Designing a nanobody against an eCIS core domain-containing protein

Target, an eCIS core domain-containing protein from Actinoplanes nipponensis: MRTNRDVLDHGPGTPMTLENVQAIAGRMGIDLRDVDVVIITDPEEIRYLDHMDAGAYTPSELHGAQIRLGPASFADEESLAATIAHEHTHVRQQRDGEHLSRPLRELEDTAYASEGPALERLRDNQP

Starting nanobody, numbered sequentially along the chain: QVQLQESGGGLVQAGGSLRLSCTYSGQIFSTNAMGWFRQAPGKERETVATITLSGTITQYADAVKGRFTISRDNAKDTVYLEMNSLKPEDTAVYYCASDDVRGGRMTILNWGQGTQVTVSS

Structure prediction before any mutation:
């Protein structure tokens, strides 16, 4: 897996823009209109993500509905798509209050399980 | 990891005021947020107010807008909830919460022990 540092140093495989994020989400049938999507530029936050071997995360509900995408999420189109599906699942889990009662492992398993079907939709809805 | 301790609860007459304090310790990243939640007997826990480390207020519950103010003093490692024009329906255990950055793809909440607020008529 490409790190956030590697993508910053050597360039992304898909555009690091909100327009691209929205286009990829749309091809998977994922609506991001009421989600604050942030592309991470802060170096401290990027180092933290690489320490955790992560390309993105969903912060707690204390931030509202938000998805934070590091450069590693933009390694290629399918990486971005899988990441969007994964983090959007966490946003839905927060909205439904699942995070208040379910173990984190269970929440992550569900988010990982969402990636395959989302990638199939992406491939089926080519531009 | 963040440890949280609430204080300032008590009994107050309707129309009165209270100030809740939440002292935190442990590592906090610049993107972390904190907030106040409450739970009345027989009801689900609900968000009251949330604030980022930089002081941006991200949420107030509709029921408390104009009456409650969340604020933060990073020099004292403390988040406050100033509660004015208190009503009997504000009676609840009030909990402080913060981001717990030990997680992976989803940040979870770390909770204080709670402080009782009772508003009598």
């Amino acid at each position: 897996m490409r790190t956030n540092r590697d993508v910053l140093d050597h360039g992304p495989g898909t555009p690091m823009t909100l327009e691209n994020v929205q286009a990829i989400a749309g091809r998977m049938g994922i609506d991001l209109r009421d989600v604050d999507v942030v592309i991470i530029t802060d170096p401290e936050e990027i180092r933290y993500l690489d320490h955790m071997d992560a390309g993105a995360y969903t912060p707690s509900e204390l931030h509202g509905a938000q998805i934070r995408l590091g450069p590693a999420s933009f390694a290629d189109e399918e990486s971005l798509a899988a990441t969007i599906a994964h983090e959007h699942t966490h946003v839905r889990q927060q909205r439904d209050g699942e995070h208040l009662s379910r173990p984190l492992r269970e929440l992550e398993d569900t988010a990982y399980a969402s990636e395959g079907p989302a990638l199939e939709r992406l491939r089926d809805n080519q531009p | 990891q963040v440890q949280l301790q609430e204080s300032g609860g008590g009994l107050v007459q309707a129309g009165g005021s209270l100030r809740l304090s939440c002292t935190y310790s442990g590592q906090i990243f610049s993107t972390n947020a904190m907030g106040w939640f409450r739970q009345a007997p027989g009801k689900e826990r609900e968000t009251v107010a949330t604030i980022t480390l930089s002081g941006t207020i991200t949420q107030y519950a509709d029921a408390v807008k104009g009456r409650f103010t969340i604020s933060r003093d990073n020099a004292k490692d403390t988040v406050y909830l100033e509660m004015n024009s208190l009503k009997p329906e504000d009676t609840a255990v009030y909990y402080c919460a913060s981001d717990d950055v030990r997680g992976g793809r989803m940040t979870i909440l770390n909770w204080g022990q709670g402080t009782q607020v009772t508003v009598s008529s």

All structures and effects on binding described here are computer predictions, not laboratory measurements.

1. Q: What does R105->Q, in the binder's CDR3, do? A: It is expected to reduce affinity, so the starting design remains the current lead. R105 forms a salt bridge with target E87, hydrogen-bonds to the target backbone at A56 and T58, and rests against target H86 and E108. The glutamine candidate cannot be placed reliably, plausibly because a shorter, neutral side chain gives up the charge pairing.

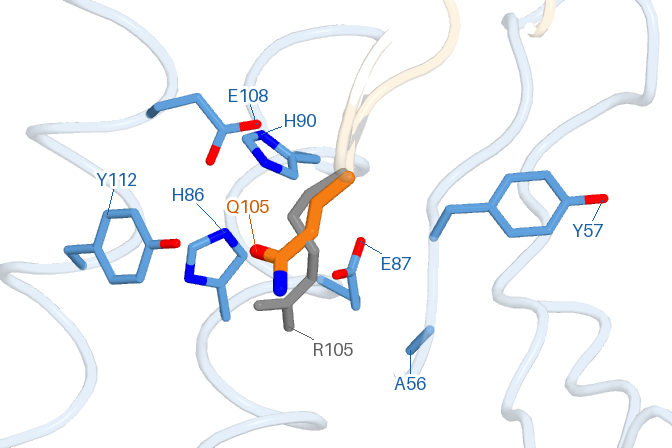
R105->Q, with the old side chain in gray, the new one in orange, and target residues including A56, H86 and E87 in blue. Dashes in these pictures mark polar contacts in a single prediction; the text follows the consensus of the predictions, so the two can differ.

2. Q: How does M106->Y, one step along CDR3, fare? A: It scores below the current lead. Methionine lies against target H90, Q94 and H99, whereas the tyrosine candidate has no dependable placement. A rigid ring may fit poorly where a flexible chain can adapt.

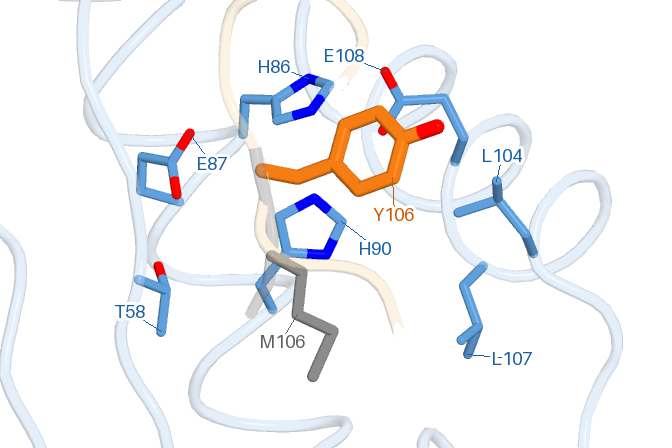
M106->Y near target T58, H90 and L104.

3. Q: What follows from M106->L? A: The modelled interaction gets stronger, and this candidate becomes the current lead. Leucine keeps the contacts with target H90 and Q94 and trades target H99 for T58, L104 and L107, while binder R105 loses its contact with target E108. The branched, nonpolar side chain probably suits the two target leucines.

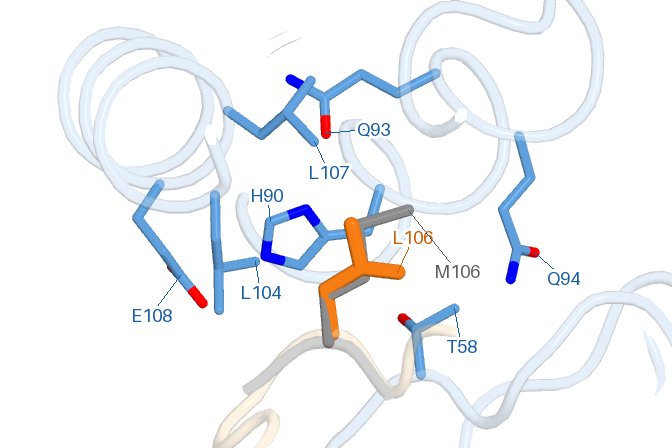
M106->L among target T58, H90, Q94, L104 and L107.

4. Q: What is the effect of N32->L in CDR1? A: It is expected to reduce affinity sharply. Asparagine only grazes target H63, and the leucine candidate's position is uncertain. So slight a contact does not explain so large a loss.

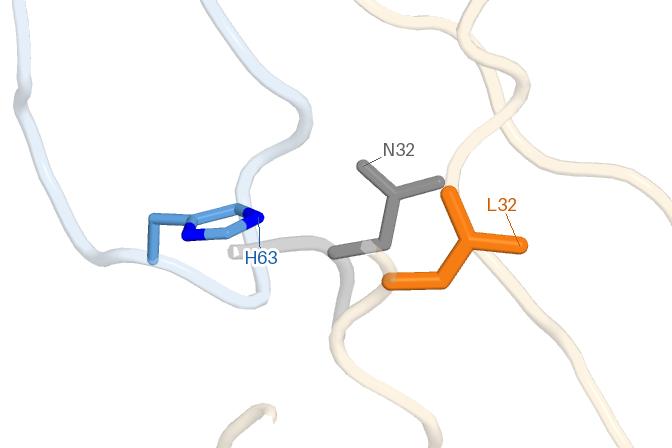
N32->L beside target H63, overlaid on the earlier design's pose.

5. Q: How does V101->L in CDR3 compare? A: It scores about level with the current lead and is not kept. Valine touches target Y48 and hydrogen-bonds to it through the binder backbone. Leucine lacks that bond but touches both Y48 and Y57 of the target, so the gain and loss may cancel.

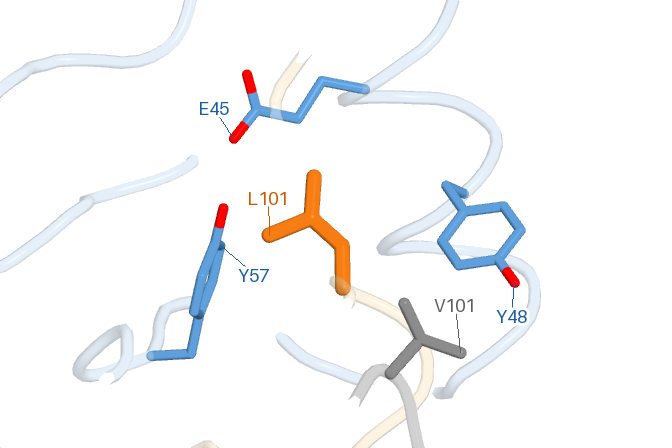
V101->L with target E45, Y48 and Y57.

6. Q: What happens with I108->W in CDR3? A: The modelled interaction gets much weaker. Isoleucine just brushes target L104, and no trustworthy arrangement emerges with tryptophan. The large ring system may not fit here, though the light original contact offers little evidence.

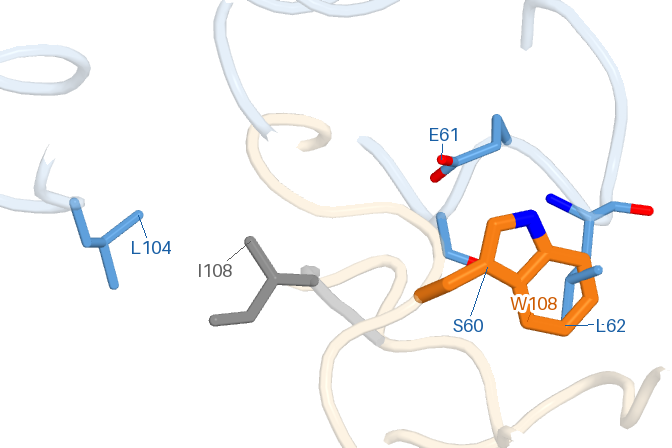
I108->W near target S60, E61, L62 and L104, overlaid on the earlier design's pose.

7. Q: What does D99->N in CDR3 do? A: It scores far below the current lead. Aspartate hydrogen-bonds to target S60 and H63, while the asparagine candidate cannot be positioned with confidence. The two side chains are nearly the same size, which suggests that the charge or the paired acceptor oxygens of the carboxylate matter.

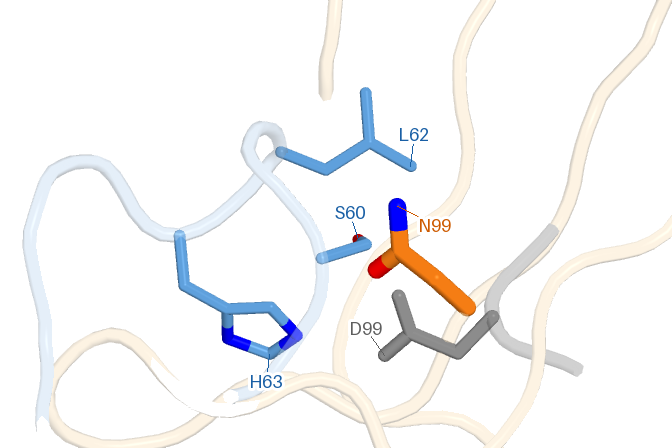
D99->N near target S60, L62 and H63, overlaid on the earlier design's pose.

8. Q: How does the CDR3 pair R105->L/I108->S fare? A: It is expected to reduce affinity greatly. Leucine cannot reproduce arginine's salt bridge to target E87, and serine offers less nonpolar surface where isoleucine skims target L104. The resulting complex is uncertain, and the loss cannot be divided between the two replacements.

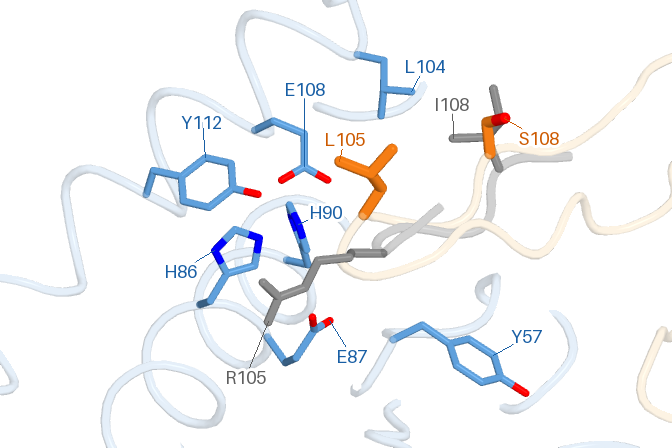
R105->L/I108->S with target H86, E87 and L104.

9. Q: What comes of L109->R in CDR3? A: The modelled interaction gets far weaker. Leucine sits against target S60, E61 and L62, and the arginine candidate finds no convincing fit. Although target E61 offers an opposite charge, this spot appears to favor nonpolar packing.

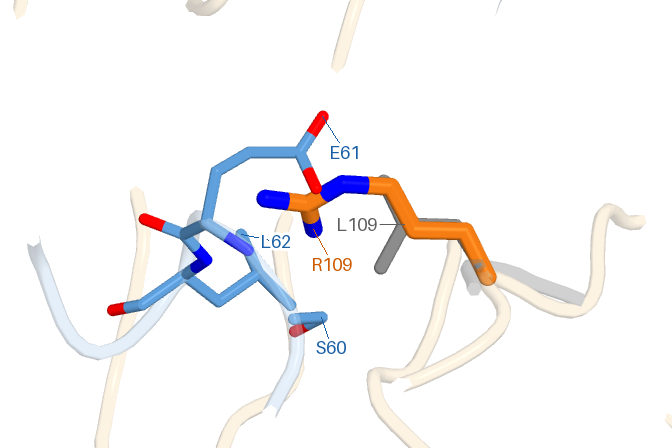
L109->R beside target S60, E61 and L62, overlaid on the earlier design's pose.

10. Q: What is the effect of R105->Y in CDR3? A: It scores far below the current lead. Arginine pairs with target E87, touches target H86 and shares a backbone hydrogen bond with target T58; tyrosine's contacts cannot be assigned reliably. As with the other replacements here, losing the long, positively charged side chain is the likely problem.

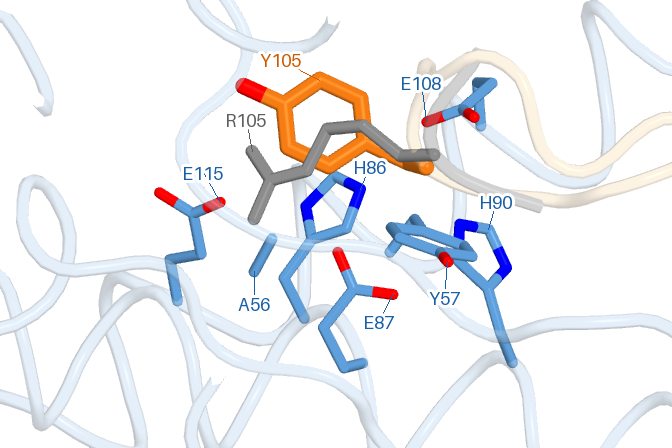
R105->Y among target Y57, H86, E87 and E108.

11. Q: How does I108->F in CDR3 compare? A: It is expected to reduce affinity by a wide margin. Isoleucine's faint contact with target L104 gives way to an uncertain complex. Taken with tryptophan, this hints that aromatic bulk is poorly tolerated, although the contacts do not show why.

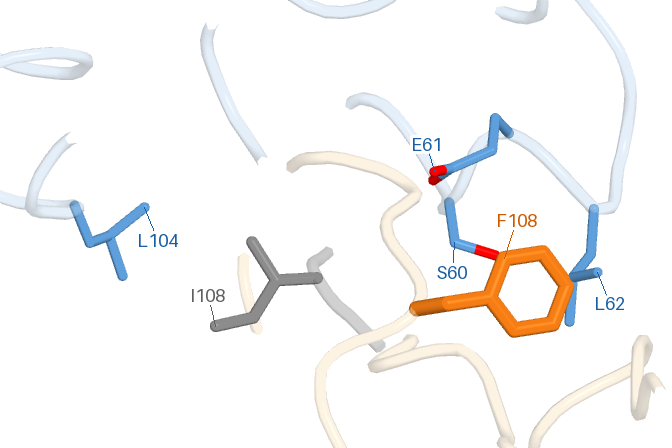
I108->F near target S60, L62 and L104, overlaid on the earlier design's pose.

12. Q: What happens with D99->G/L106->W, both in CDR3? A: The modelled interaction gets much weaker, with no reliable placement. Glycine removes the side chain that bonds to target S60 and H63, and tryptophan adds bulk where leucine nestles among target T58, H90, Q94, L104 and L107. Either replacement, or both, could be responsible.

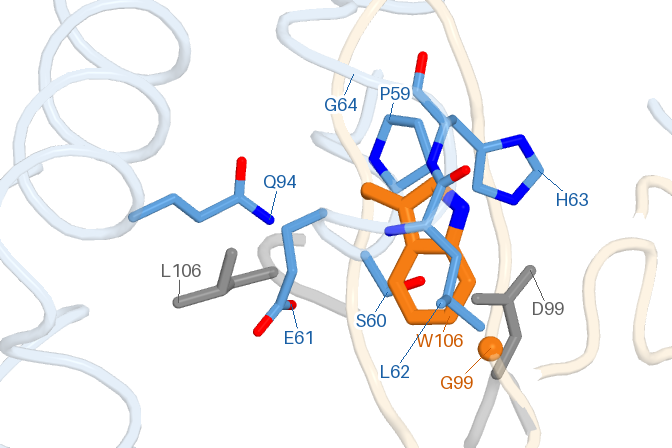
D99->G/L106->W with target S60, H63 and Q94, overlaid on the earlier design's pose.

13. Q: What does T107->A in CDR3 do? A: Predicted affinity is essentially unchanged, and threonine stays. Alanine loses the contact with target S60 but still touches target P59 and keeps the backbone-to-backbone hydrogen bond with target T58. This position seems to contribute largely through its main chain.

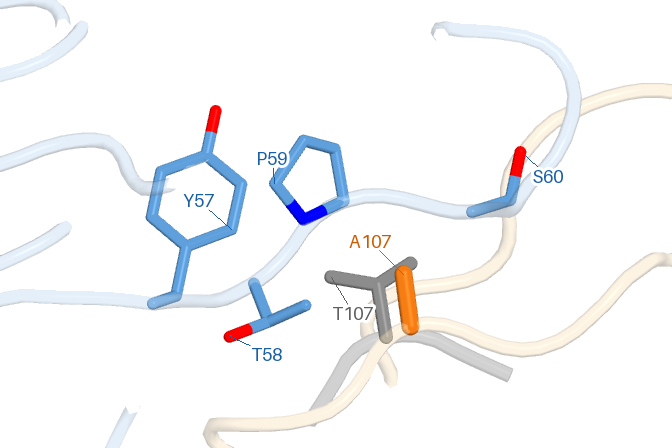
T107->A beside target T58, P59 and S60.

14. Q: How does L106->F in CDR3 fare? A: It scores below the current lead. Leucine contacts target T58, H90, Q94, L104 and L107, while phenylalanine's placement is doubtful. Since tyrosine also lost ground here, the ring itself is a likelier obstacle than tyrosine's hydroxyl.

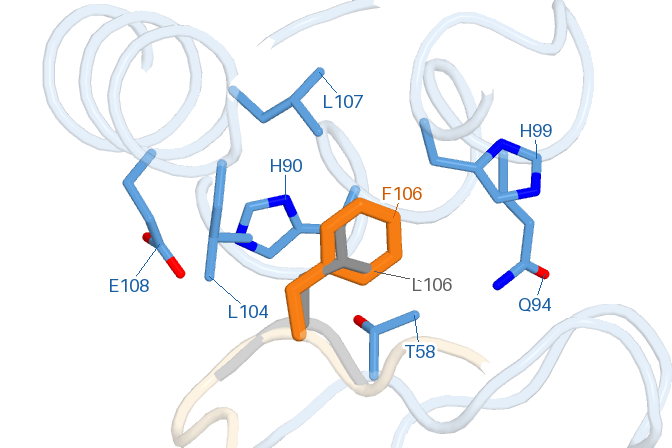
L106->F among target H90, Q94, L104 and L107.

15. Q: What follows from D99->E in CDR3? A: It is expected to enhance affinity and joins L106 in the current lead. Glutamate keeps the hydrogen bonds to target S60 and H63 and also presses against S60. Elsewhere, binder F29 meets target H51, binder T31 gains contact with target E45, and binder N32 bonds to target Y48, while binder A33 and L106 lose touch with target L62 and L104, respectively. The longer side chain may preserve the carboxylate's role while letting CDR1 settle differently.

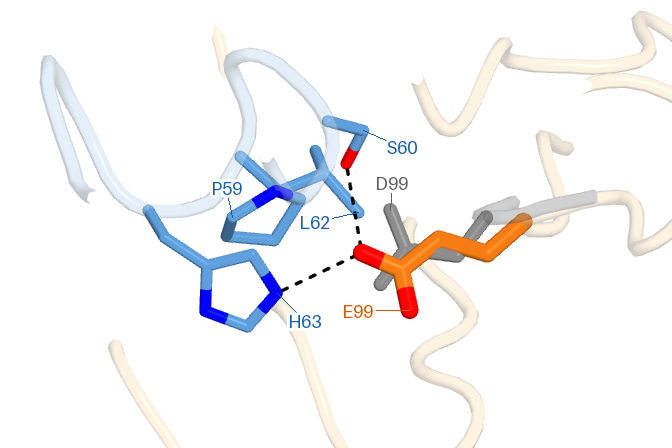
D99->E with target P59, S60, L62 and H63.

16. Q: What comes of T31->S/V101->L, in CDR1 and CDR3? A: The modelled interaction gets stronger, and both replacements are carried forward. Where threonine leans on target E44 and E45, serine hydrogen-bonds to target E45 and R68 and, through its backbone, to target H63. At binder position 101, leucine keeps the contact with target Y48, adds a backbone hydrogen bond to it and leaves target H51. Binder F29 trades target H51 for E44 and E45, and binder A33 regains target L62; binder N32 loses its bond to target Y48, and binder L109 its contact with target E61. The small serine may suit its charged neighbors, but it is never tried alone, and V101->L was neutral in a different lead, so the credit belongs to the pair.

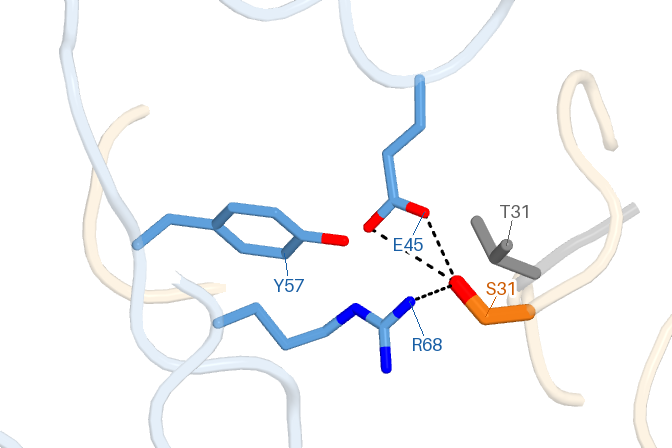
T31->S near target E45, Y57 and R68, with the old binder overlaid on the new pose.

The best design overall carries T31->S/D99->E/V101->L/M106->L. It scores far above the starting nanobody, and its interface is predicted with confidence.

Its sequence: QVQLQESGGGLVQAGGSLRLSCTYSGQIFSSNAMGWFRQAPGKERETVATITLSGTITQYADAVKGRFTISRDNAKDTVYLEMNSLKPEDTAVYYCASEDLRGGRLTILNWGQGTQVTVSS

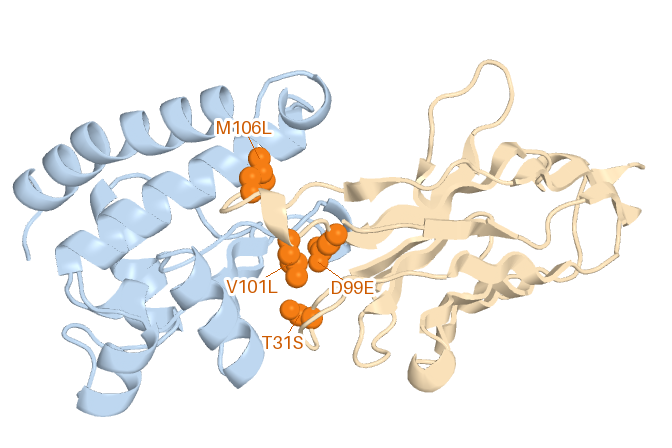
The whole complex, with the target in pale blue, the binder in pale orange, and the side chains that differ from the start as orange spheres.

What does this target want from a binder? The predictions favor an interface carried mainly by CDR3, with two charged anchors. One is arginine at binder position 105, pairing with target E87. The other is a carboxylate at 99, preferably glutamate, bonding to target S60 and H63. Around them, the predictions favor aliphatic side chains: leucine at 106 against target T58 and H90, isoleucine at 108 by target L104, and leucine at 109 against target S60 and L62. Binder position 107 bonds through its backbone to target T58 and accepts threonine or alanine.

In the modelled complex, binder A33, F37 and T50 also gather around target L62, and the binder's own T58 bonds to that residue's backbone. Binder F29 lies against target E44, E45, Y48 and Y57, and binder S30 bonds to target D42. None of these binder positions is varied, so their preferences remain open. Serine at binder position 31 and leucine at 101 are favored together.

The predictions argue against removing the binder's charge at 99 or 105, placing aromatic rings at 106 or 108, and introducing arginine at 109 or leucine at 32. Positions 32 and 108 deserve particular care, because even a residue that hardly meets the target can be costly to replace.